# Fitting a nanobody to a DUF4286 protein

How does a binder engage a surface where greasy side chains lie among polar groups that must give up water to meet a partner? That is the problem posed by this site, built from strands, helices and loops, on a DUF4286 domain-containing protein from Sphingobacterium.

Target sequence: MYLYNISIITEDSVHAEIMDWVKTEILSQNEYPAKFLALLNSPHEGQTHCIQLVVEKEQDIETFNAKYLVPFQEFISTSHHGKAFIFDSIMKYL

Starting nanobody: QVQLQESGGGLVQAGGSLRLSCAASERIIGSNSVGWFRQAPGREREFLAQIIAAGGGAYYAESVKDRTTISRDNAKNTVYLEMNNLNADDTGIYFCAAGVVEYDGDLTPTAYWGQGTQVTVSS

Backbone model:
């Protein structure tokens, strides 16, 4: 069983637009068990939000990414929002 | 604490190619995303490419996707950026960055940035 974390770091000027996109295009449609979190007291500039998935197989992460993360990265890149960054991390439950 | 070190910068002629390396001090490349960015003087930092942890998918900025390749070598704990057909607009400082979630009591997403390597394209 795996925890997949997607960190979304946004400057204030683009934050509302990106959060609306995440809610509409990812969270409303995603069927994997997921949490959407805001990081309190972030150690770096900008606002950080996380999508955290709990899945049984690494293949479920690849399925999620092909459907949701690929379009999300394209959205950020094509709207010239050099003011938002996405990072991901995979963790395994012991 | 993760440290990232870029290398492979320098002077390149227009029409040439570059190959940059981002070596990590800890074994994080296989389980965390790593991206490449650049910054020209007086401009904001620009996303170029990212390799994600899950499945190793690569994502590219539209402006460079036809001439850029990102790859990783987990055994060497290193991520590479290759870019062809360089022009003067490619001059700048190139940075790698990795996103890590730290486990110390709280899940804290942290971005680690390298120091940067200068690429200069002469005409």
């Amino acid at each position: 069983m795996y925890l997949y974390n997607i960190s979304i770091i946004t400057e204030d000027s683009v934050h509302a637009e990106i959060m609306d996109w995440v809610k509409t295009e990812i969270l409303s449609q995603n069927e994997y068990p997921a949490k959407f979190l805001a990081l309190l007291n972030s150690p770096h500039e900008g606002q950080t939000h996380c999508i955290q998935l709990v899945v049984e197989k690494e293949q479920d992460i690849e399925t999620f990414n092909a459907k949701y993360l690929v379009p999300f990265q394209e959205f950020i890149s094509t709207s010239h929002h050099g003011k938002a960054f996405i990072f991901d991390s995979i963790m395994k439950y012991l | 604490q993760v440290q990232l070190q870029e290398s492979g910068g320098g002077l390149v002629q227009a029409g040439g190619s570059l190959r940059l390396s981002c070596a990590a001090s800890e074994r994080i490349i296989g389980s965390n995303s790593v991206g490449w960015f650049r910054q020209a003087p007086g401009r904001e930092r620009e996303f170029l490419a990212q390799i994600i942890a899950a499945g190793g998918g690569a994502y590219y900025a539209e402006s460079v996707k036809d001439r850029t390749t990102i790859s990783r070598d987990n055994a060497k704990n290193t991520v590479y950026l290759e870019m062809n057909n360089l022009n003067a607009d490619d001059t700048g400082i190139y940075f790698c960055a990795a996103g890590v979630v730290e486990y110390d009591g709280d899940l804290t997403p942290t971005a680690y940035w390298g120091q940067g390597t200068q690429v200069t394209v002469s005409s």

All structures and binding outcomes here come from prediction rather than measurement. Numbering runs sequentially along each chain, without an antibody scheme. Every substitution is in the binder, whose binding loops are CDR1, CDR2 and CDR3, and each mutant is compared with the reference, the best design so far.

## Mutant 1

Problem: What would you expect alanine 98 to leucine, in CDR3, to do to binding?

Solution: Probably nothing, by prediction, so the reference stays. Ala98 only grazes target Phe87, and leucine finds no lasting partner. Elsewhere, packing is gained on target His81 but lost on Val70 and Phe87.

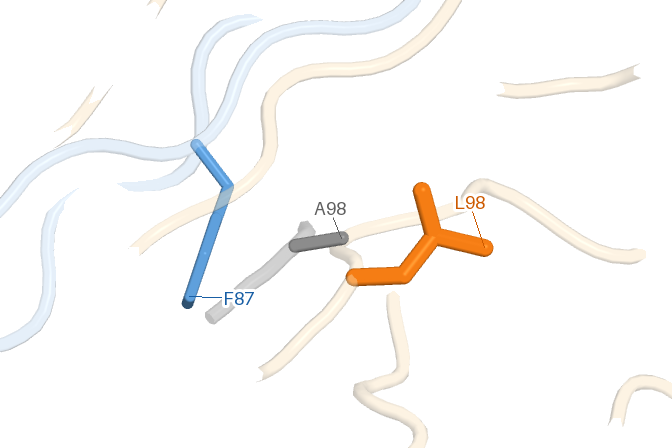
Alanine 98 (gray) to leucine (orange), beside target Phe87 (blue). These views use one predicted model apiece and draw its polar contacts as dashes; some don't hold up in repeat predictions, and the text doesn't count them.

## Mutant 2

Problem: Would glycine 99 to isoleucine, in CDR3, make a worse binder or a better one?

Solution: Better, as modelled, and it becomes the reference. The backbone hydrogen bond to target Ser89 survives, while the new side chain rests against target Ser7, Ile9 and Phe87, apparently filling space that glycine leaves empty.

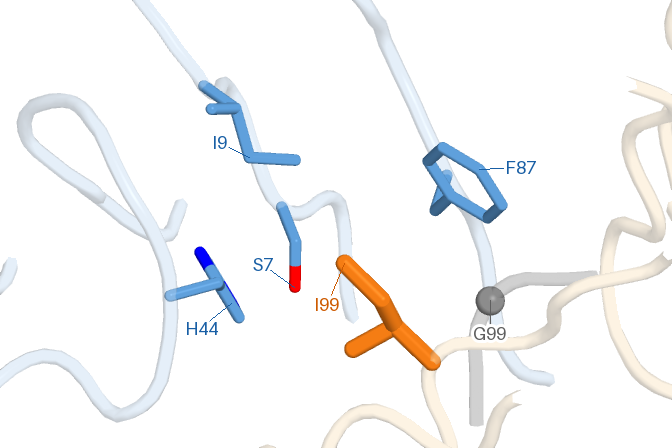
Glycine 99 to isoleucine, with target Ser7, Ile9, His44 and Phe87.

## Mutant 3

Problem: Are serine 31 to tyrosine (CDR1) and alanine 54 to asparagine (CDR2) likely to hurt the interaction?

Solution: Yes, predicted binding weakens. Tyr31 keeps serine's contacts with target Ile90. Asn54 also meets Ile90, but gives up packing on target Tyr4 and backbone hydrogen bonds to Asn65 and Asp88. That suggests a cause, though neither substitution is isolated.

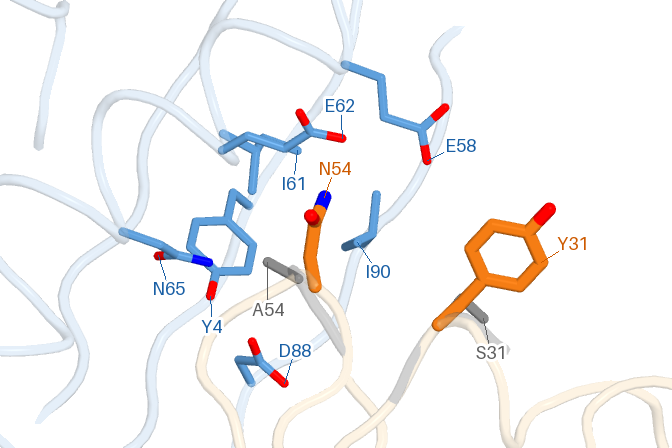
Alanine 54 to asparagine and serine 31 to tyrosine, with target Tyr4, Asn65, Asp88 and Ile90.

## Mutant 4

Problem: What do you expect from tyrosine 59 to leucine (CDR2) with alanine 111 to glycine (CDR3)?

Solution: Weaker predicted binding. Leu59 still touches target Gln73, but binder Gln50 loses its hydrogen bond to that residue, and Gly111 lacks alanine's contact with target His44. Either loss could matter.

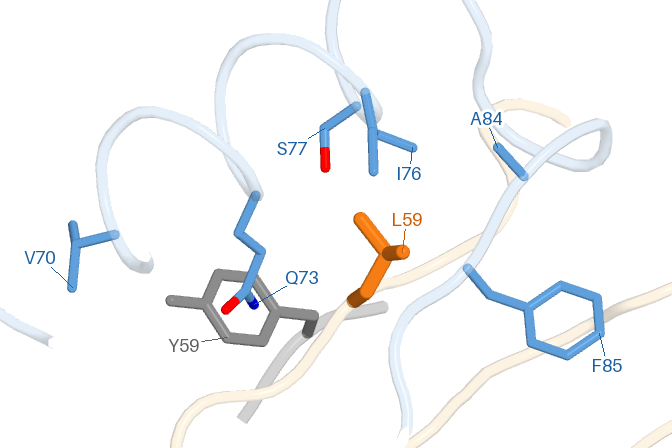
Tyrosine 59 to leucine, with target Val70, Gln73 and Phe85.

## Mutant 5

Problem: Is the binder worse or better for changing leucine 107 to tryptophan in CDR3?

Solution: Better, by prediction, and we keep it. Tryptophan preserves the packing on target Leu3 and adds a backbone hydrogen bond to target Gln52. Binder Ala111 and Trp113 gain contacts with target Pro43 and His44, respectively, suggesting a better-seated loop.

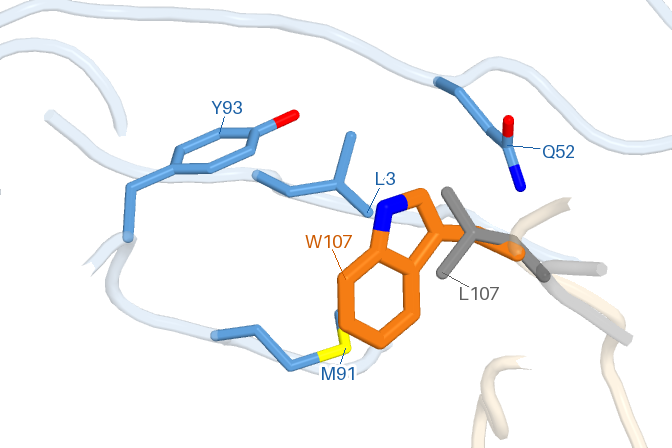
Leucine 107 to tryptophan, with target Leu3, Gln52 and Met91.

## Mutant 6

Problem: Could alanine 111 to phenylalanine hurt the interaction?

Solution: No, computed binding stays about level, and we retain alanine. The ring keeps target Pro43 and also reaches Ile9 and His44, while binder Glu62 leaves target His81. Extra contact need not bring a gain.

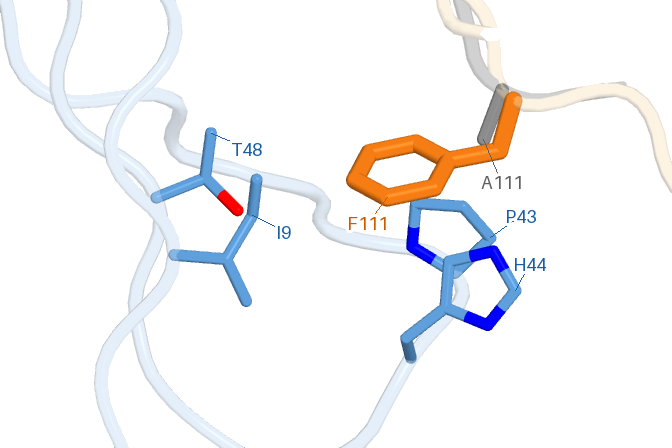
Alanine 111 to phenylalanine, with target Ile9, Pro43 and His44.

## Mutant 7

Problem: What should we expect from serine 31 to tyrosine, serine 33 to glutamate and alanine 54 to lysine, across CDR1 and CDR2?

Solution: Far weaker predicted binding, with no reliable placement of the binder. In the reference, Ser33 hydrogen-bonds to both backbone and side chain of target Asp88. Glutamate would plausibly repel that acid, although the other substitutions may contribute.

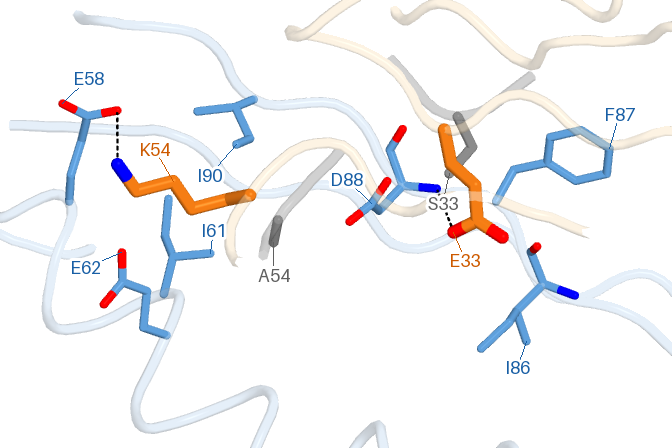
Alanine 54 to lysine and serine 33 to glutamate, with target Glu62, Phe87 and Asp88.

## Mutant 8

Problem: Would alanine 98 to tyrosine make the binder worse or better?

Solution: Worse, as modelled. Like alanine, tyrosine merely brushes target Phe87, while other CDR3 residues lose packing on target Ser89, Pro43 and His44. Perhaps the loop accommodates leucine more easily than this rigid ring.

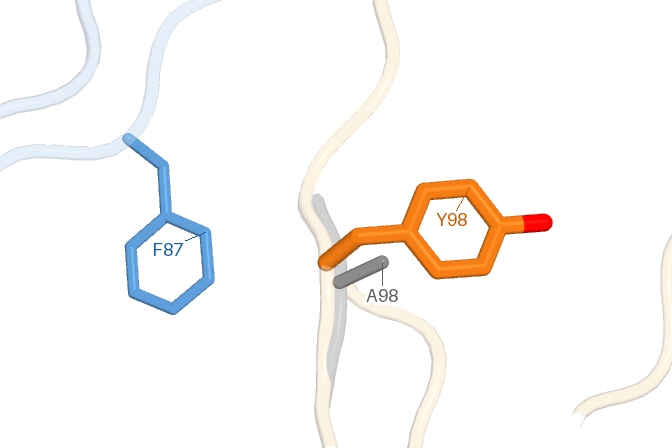
Alanine 98 to tyrosine, with target Phe87.

## Mutant 9

Problem: Is isoleucine 52 to leucine, in CDR2, likely to do harm?

Solution: No, predicted binding is much the same, and the reference stands. Isoleucine skims target Asn65, Ile86 and Asp88. Leucine settles against Asp88, but binder Ala54 slips off Asn65, possibly an even trade.

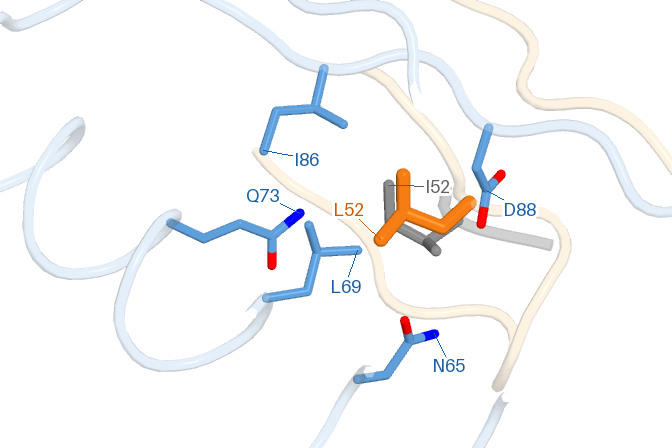
Isoleucine 52 to leucine, with target Asn65, Ile86 and Asp88.

## Mutant 10

Problem: What would you expect of serine 33 to lysine, tyrosine 59 to asparagine and alanine 111 to tryptophan, one in each loop?

Solution: A large predicted loss. The original residues meet target Asp88, Gln73 and Pro43, respectively, but the mutant yields no trustworthy complex to inspect. Crowding at position 33 is one possible cause.

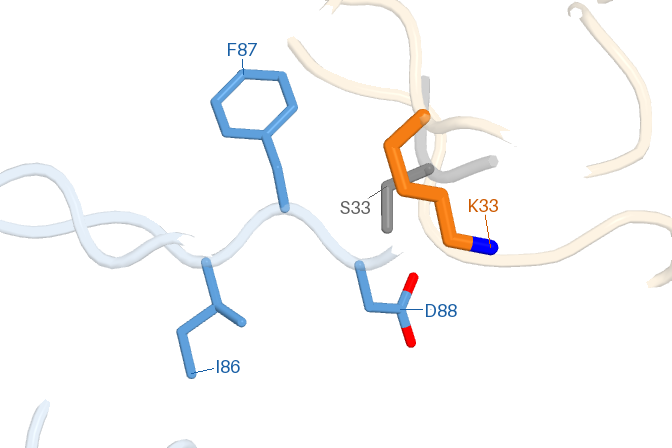
Serine 33 to lysine, with target Ile86, Phe87 and Asp88.

## Mutant 11

Problem: Does alanine 54 to glutamine make a worse binder or a better one?

Solution: Neither, by prediction, so alanine stays. Glutamine preserves the contacts with target Tyr4, Asn65 and Asp88, hydrogen-bonds to Asn65, and reaches target Ile61, Glu62 and Ile90. The contacts do not explain why no gain follows.

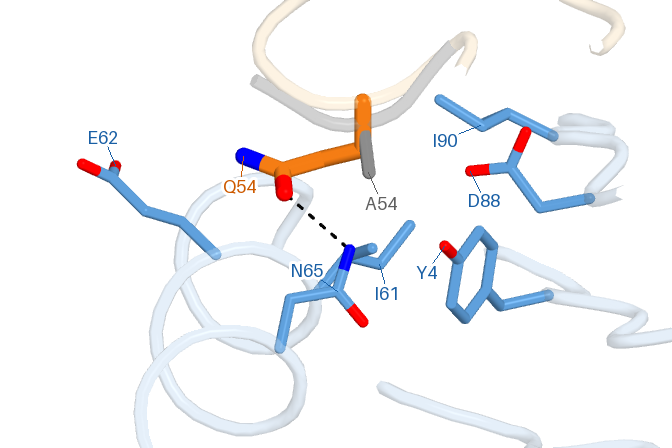
Alanine 54 to glutamine, with target Tyr4, Ile61, Asn65 and Asp88.

## Mutant 12

Problem: Is serine 31 to arginine likely to hurt?

Solution: No, the modelled interaction holds steady, and we keep the reference. Both residues pair backbone to backbone with target Ile90, a bond that presumably depends little on the side chain.

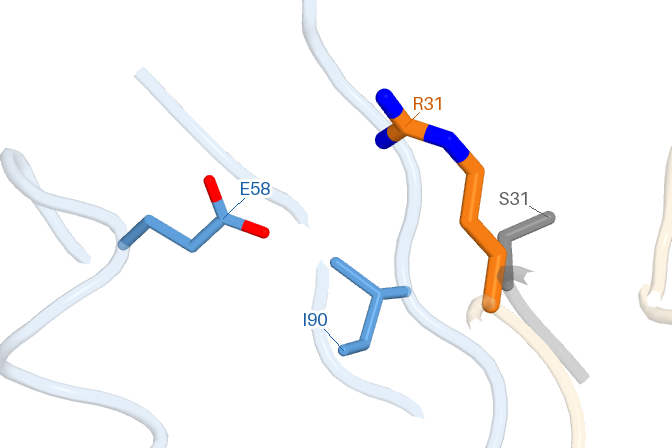
Serine 31 to arginine, with target Glu58 and Ile90.

## Mutant 13

Problem: What do you expect from asparagine 32 to valine and serine 33 to asparagine (CDR1), plus proline 109 to asparagine (CDR3)?

Solution: Much weaker computed binding, with no dependable bound arrangement. Valine cannot reproduce Asn32's hydrogen bond to target Ser89, Asn33 may crowd target Asp88, and a polar amide replaces proline against target Leu39 and Cys50. We cannot separate these effects.

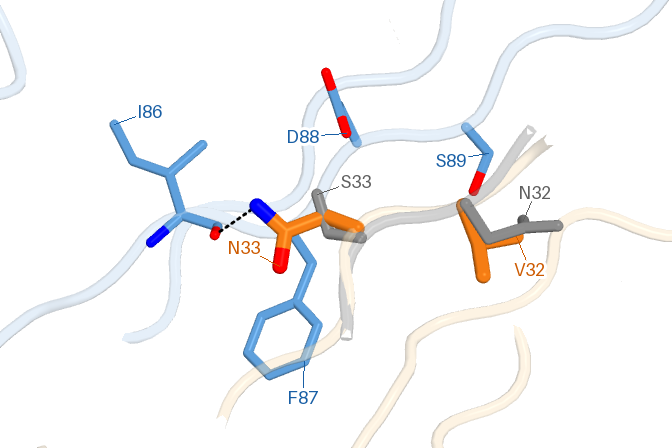
Serine 33 to asparagine and asparagine 32 to valine, with target Phe87, Asp88 and Ser89.

## Mutant 14

Problem: Would isoleucine 52 to methionine leave the binder worse or better?

Solution: Better, as predicted, giving a new reference. Glancing contacts with target Ile86 and Asp88 become firm packing, and binder Gly55 gains a backbone hydrogen bond to target Glu62. A flexible, unbranched chain may fit more easily than isoleucine or leucine.

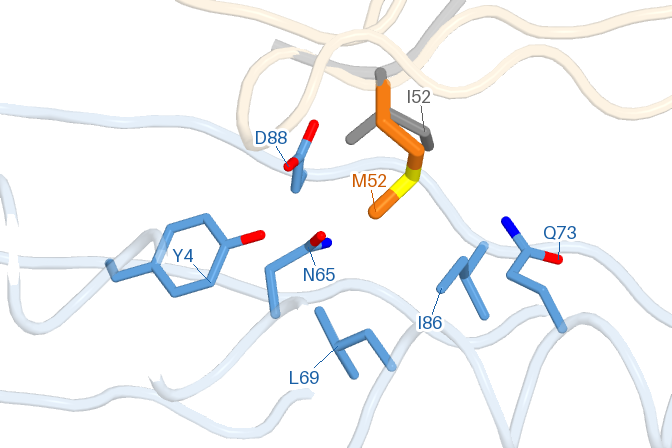
Isoleucine 52 to methionine, with target Leu69, Ile86 and Asp88.

## Mutant 15

Problem: Could asparagine 32 to tyrosine hurt the interaction?

Solution: Yes, it is predicted to. The ring lies against target Ser89 and Met91 but forfeits asparagine's hydrogen bond to Ser89, and binder Phe37 leaves target His44. Packing seems a poor replacement for that bond.

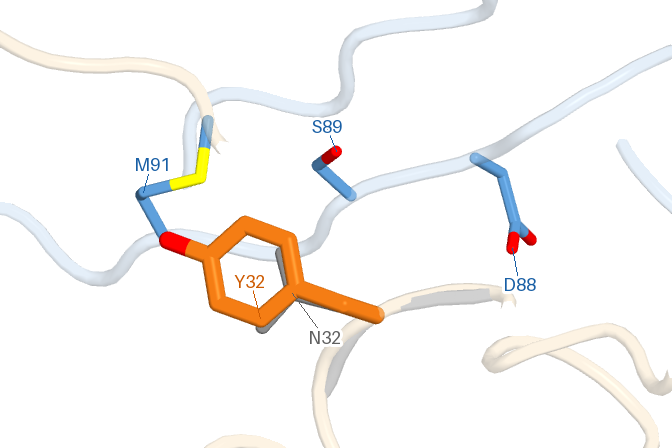
Asparagine 32 to tyrosine, with target Asp88, Ser89 and Met91.

## Mutant 16

Problem: What should we expect from glycine 57 to leucine (CDR2), with valine 101 to threonine and proline 109 to methionine (CDR3)?

Solution: Stronger predicted binding, so all three carry forward. Leu57 reaches target Val70, where glycine has no partner. Valine rests on target Asn5, Ser89 and Met91, whereas the similarly shaped threonine hydrogen-bonds to Asn5, Ser7 and, through its backbone, Ser89. Position 109 trades target Leu39 and Cys50 for Ile9 and His44. The binder also shifts, and no single substitution earns the credit.

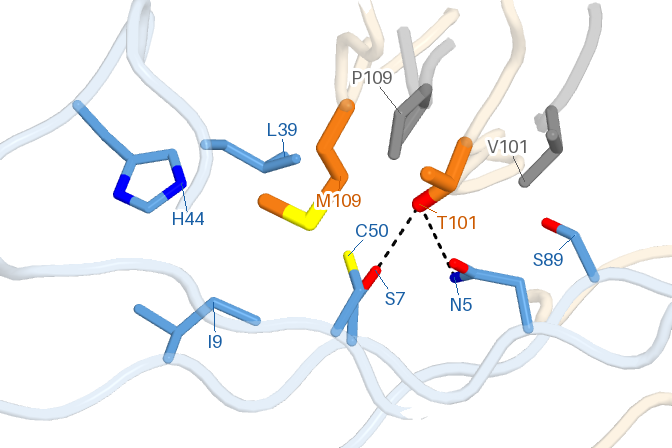
Proline 109 to methionine and valine 101 to threonine, with target Asn5, Ser7, Ile9 and His44.

## Mutant 17

Problem: Is the binder worse or better for changing isoleucine 99 to serine?

Solution: Worse, as computed. Serine still meets target Phe87 and adds a hydrogen bond to target His44, but binder Thr101 loses its side-chain bonds and Met109 leaves target Ile9. Isoleucine's bulk may brace its neighbours.

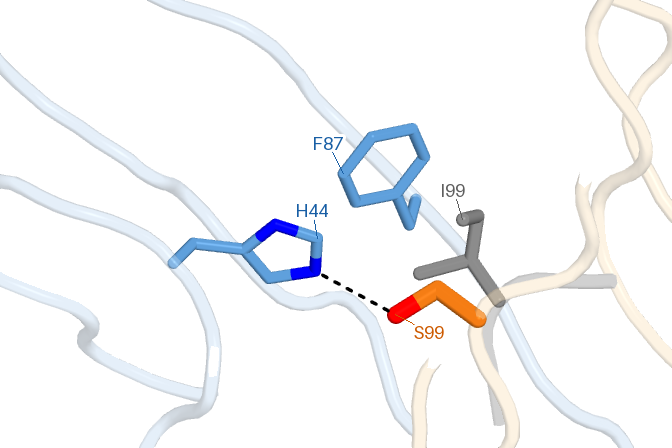
Isoleucine 99 to serine, with target His44 and Phe87.

## Mutant 18

Problem: Is threonine 101 to alanine likely to do harm?

Solution: Yes, predicted binding falls sharply. Alanine keeps the packing on target Asn5 and the backbone bond to Ser89, but has no hydroxyl for Asn5 and Ser7. Those lost bonds probably matter most, though binder Gln50 and Met109 also lose packing.

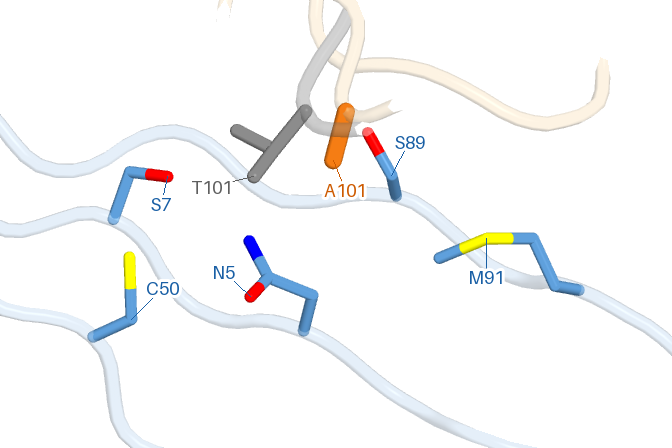
Threonine 101 to alanine, with target Asn5, Ser7 and Ser89.

## Mutant 19

Problem: What would you expect from alanine 58 to threonine (CDR2) with alanine 111 to phenylalanine (CDR3)?

Solution: Stronger modelled binding, and we keep both. Neither alanine holds a lasting target contact, nor does Thr58, but Phe111 nestles against target Ile9, His44 and Phe87. Binder Met52 also gains target Leu69, and binder Asp106 hydrogen-bonds to target Asn41. Phenylalanine alone is neutral in mutant 6, so the gain may depend on Thr58 or on the intervening changes.

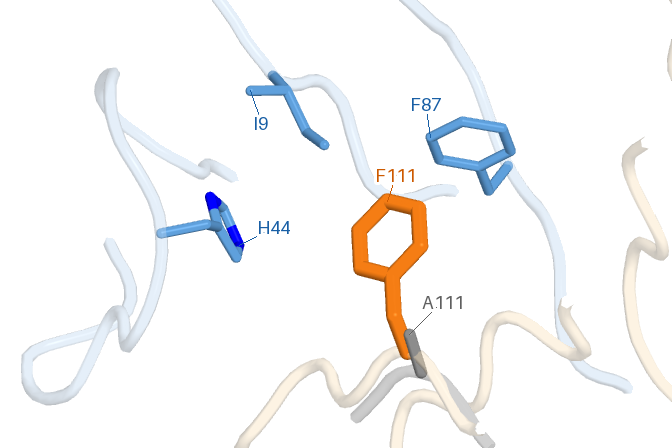
Alanine 111 to phenylalanine, with target Ile9, His44 and Phe87.

## What this target asks of a binder

Mutant 19 is the best design overall, predicted to bind far better than the start. It carries Met52, Leu57, Thr58, Ile99, Thr101, Trp107, Met109 and Phe111.

Final sequence: QVQLQESGGGLVQAGGSLRLSCAASERIIGSNSVGWFRQAPGREREFLAQIMAAGGLTYYAESVKDRTTISRDNAKNTVYLEMNNLNADDTGIYFCAAIVTEYDGDWTMTFYWGQGTQVTVSS

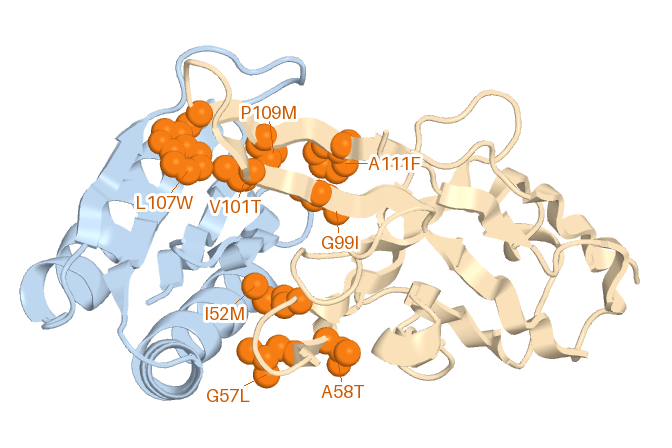
The final complex, with the target pale blue, the binder pale orange and substituted side chains as orange spheres.

The predictions favor a polar core against the target strand from Ile86 to Ile90: backbone bonds from binder positions 31, 33, 53 and 54, amides at 32 and 50, and a small hydroxyl at 33. They also favor threonine at 101, whose hydroxyl meets target Asn5 and Ser7.

Around that core they favor hydrophobic packing: flexible methionine at 52, isoleucine at 99 against target Phe87, and tryptophan at 107 beside target Leu3. Binder Met109 and Phe111 cover target Ile9 and His44, though each shows a gain only alongside other substitutions.

They disfavor tyrosine at 32 or 98, glycine or serine at 99, and alanine at 101. Enlarging Ser33 looks risky, since every mutant that does so fares far worse, although each carries other changes too. Here the predictions reward bulk added around the core hydrogen bonds, provided those bonds survive.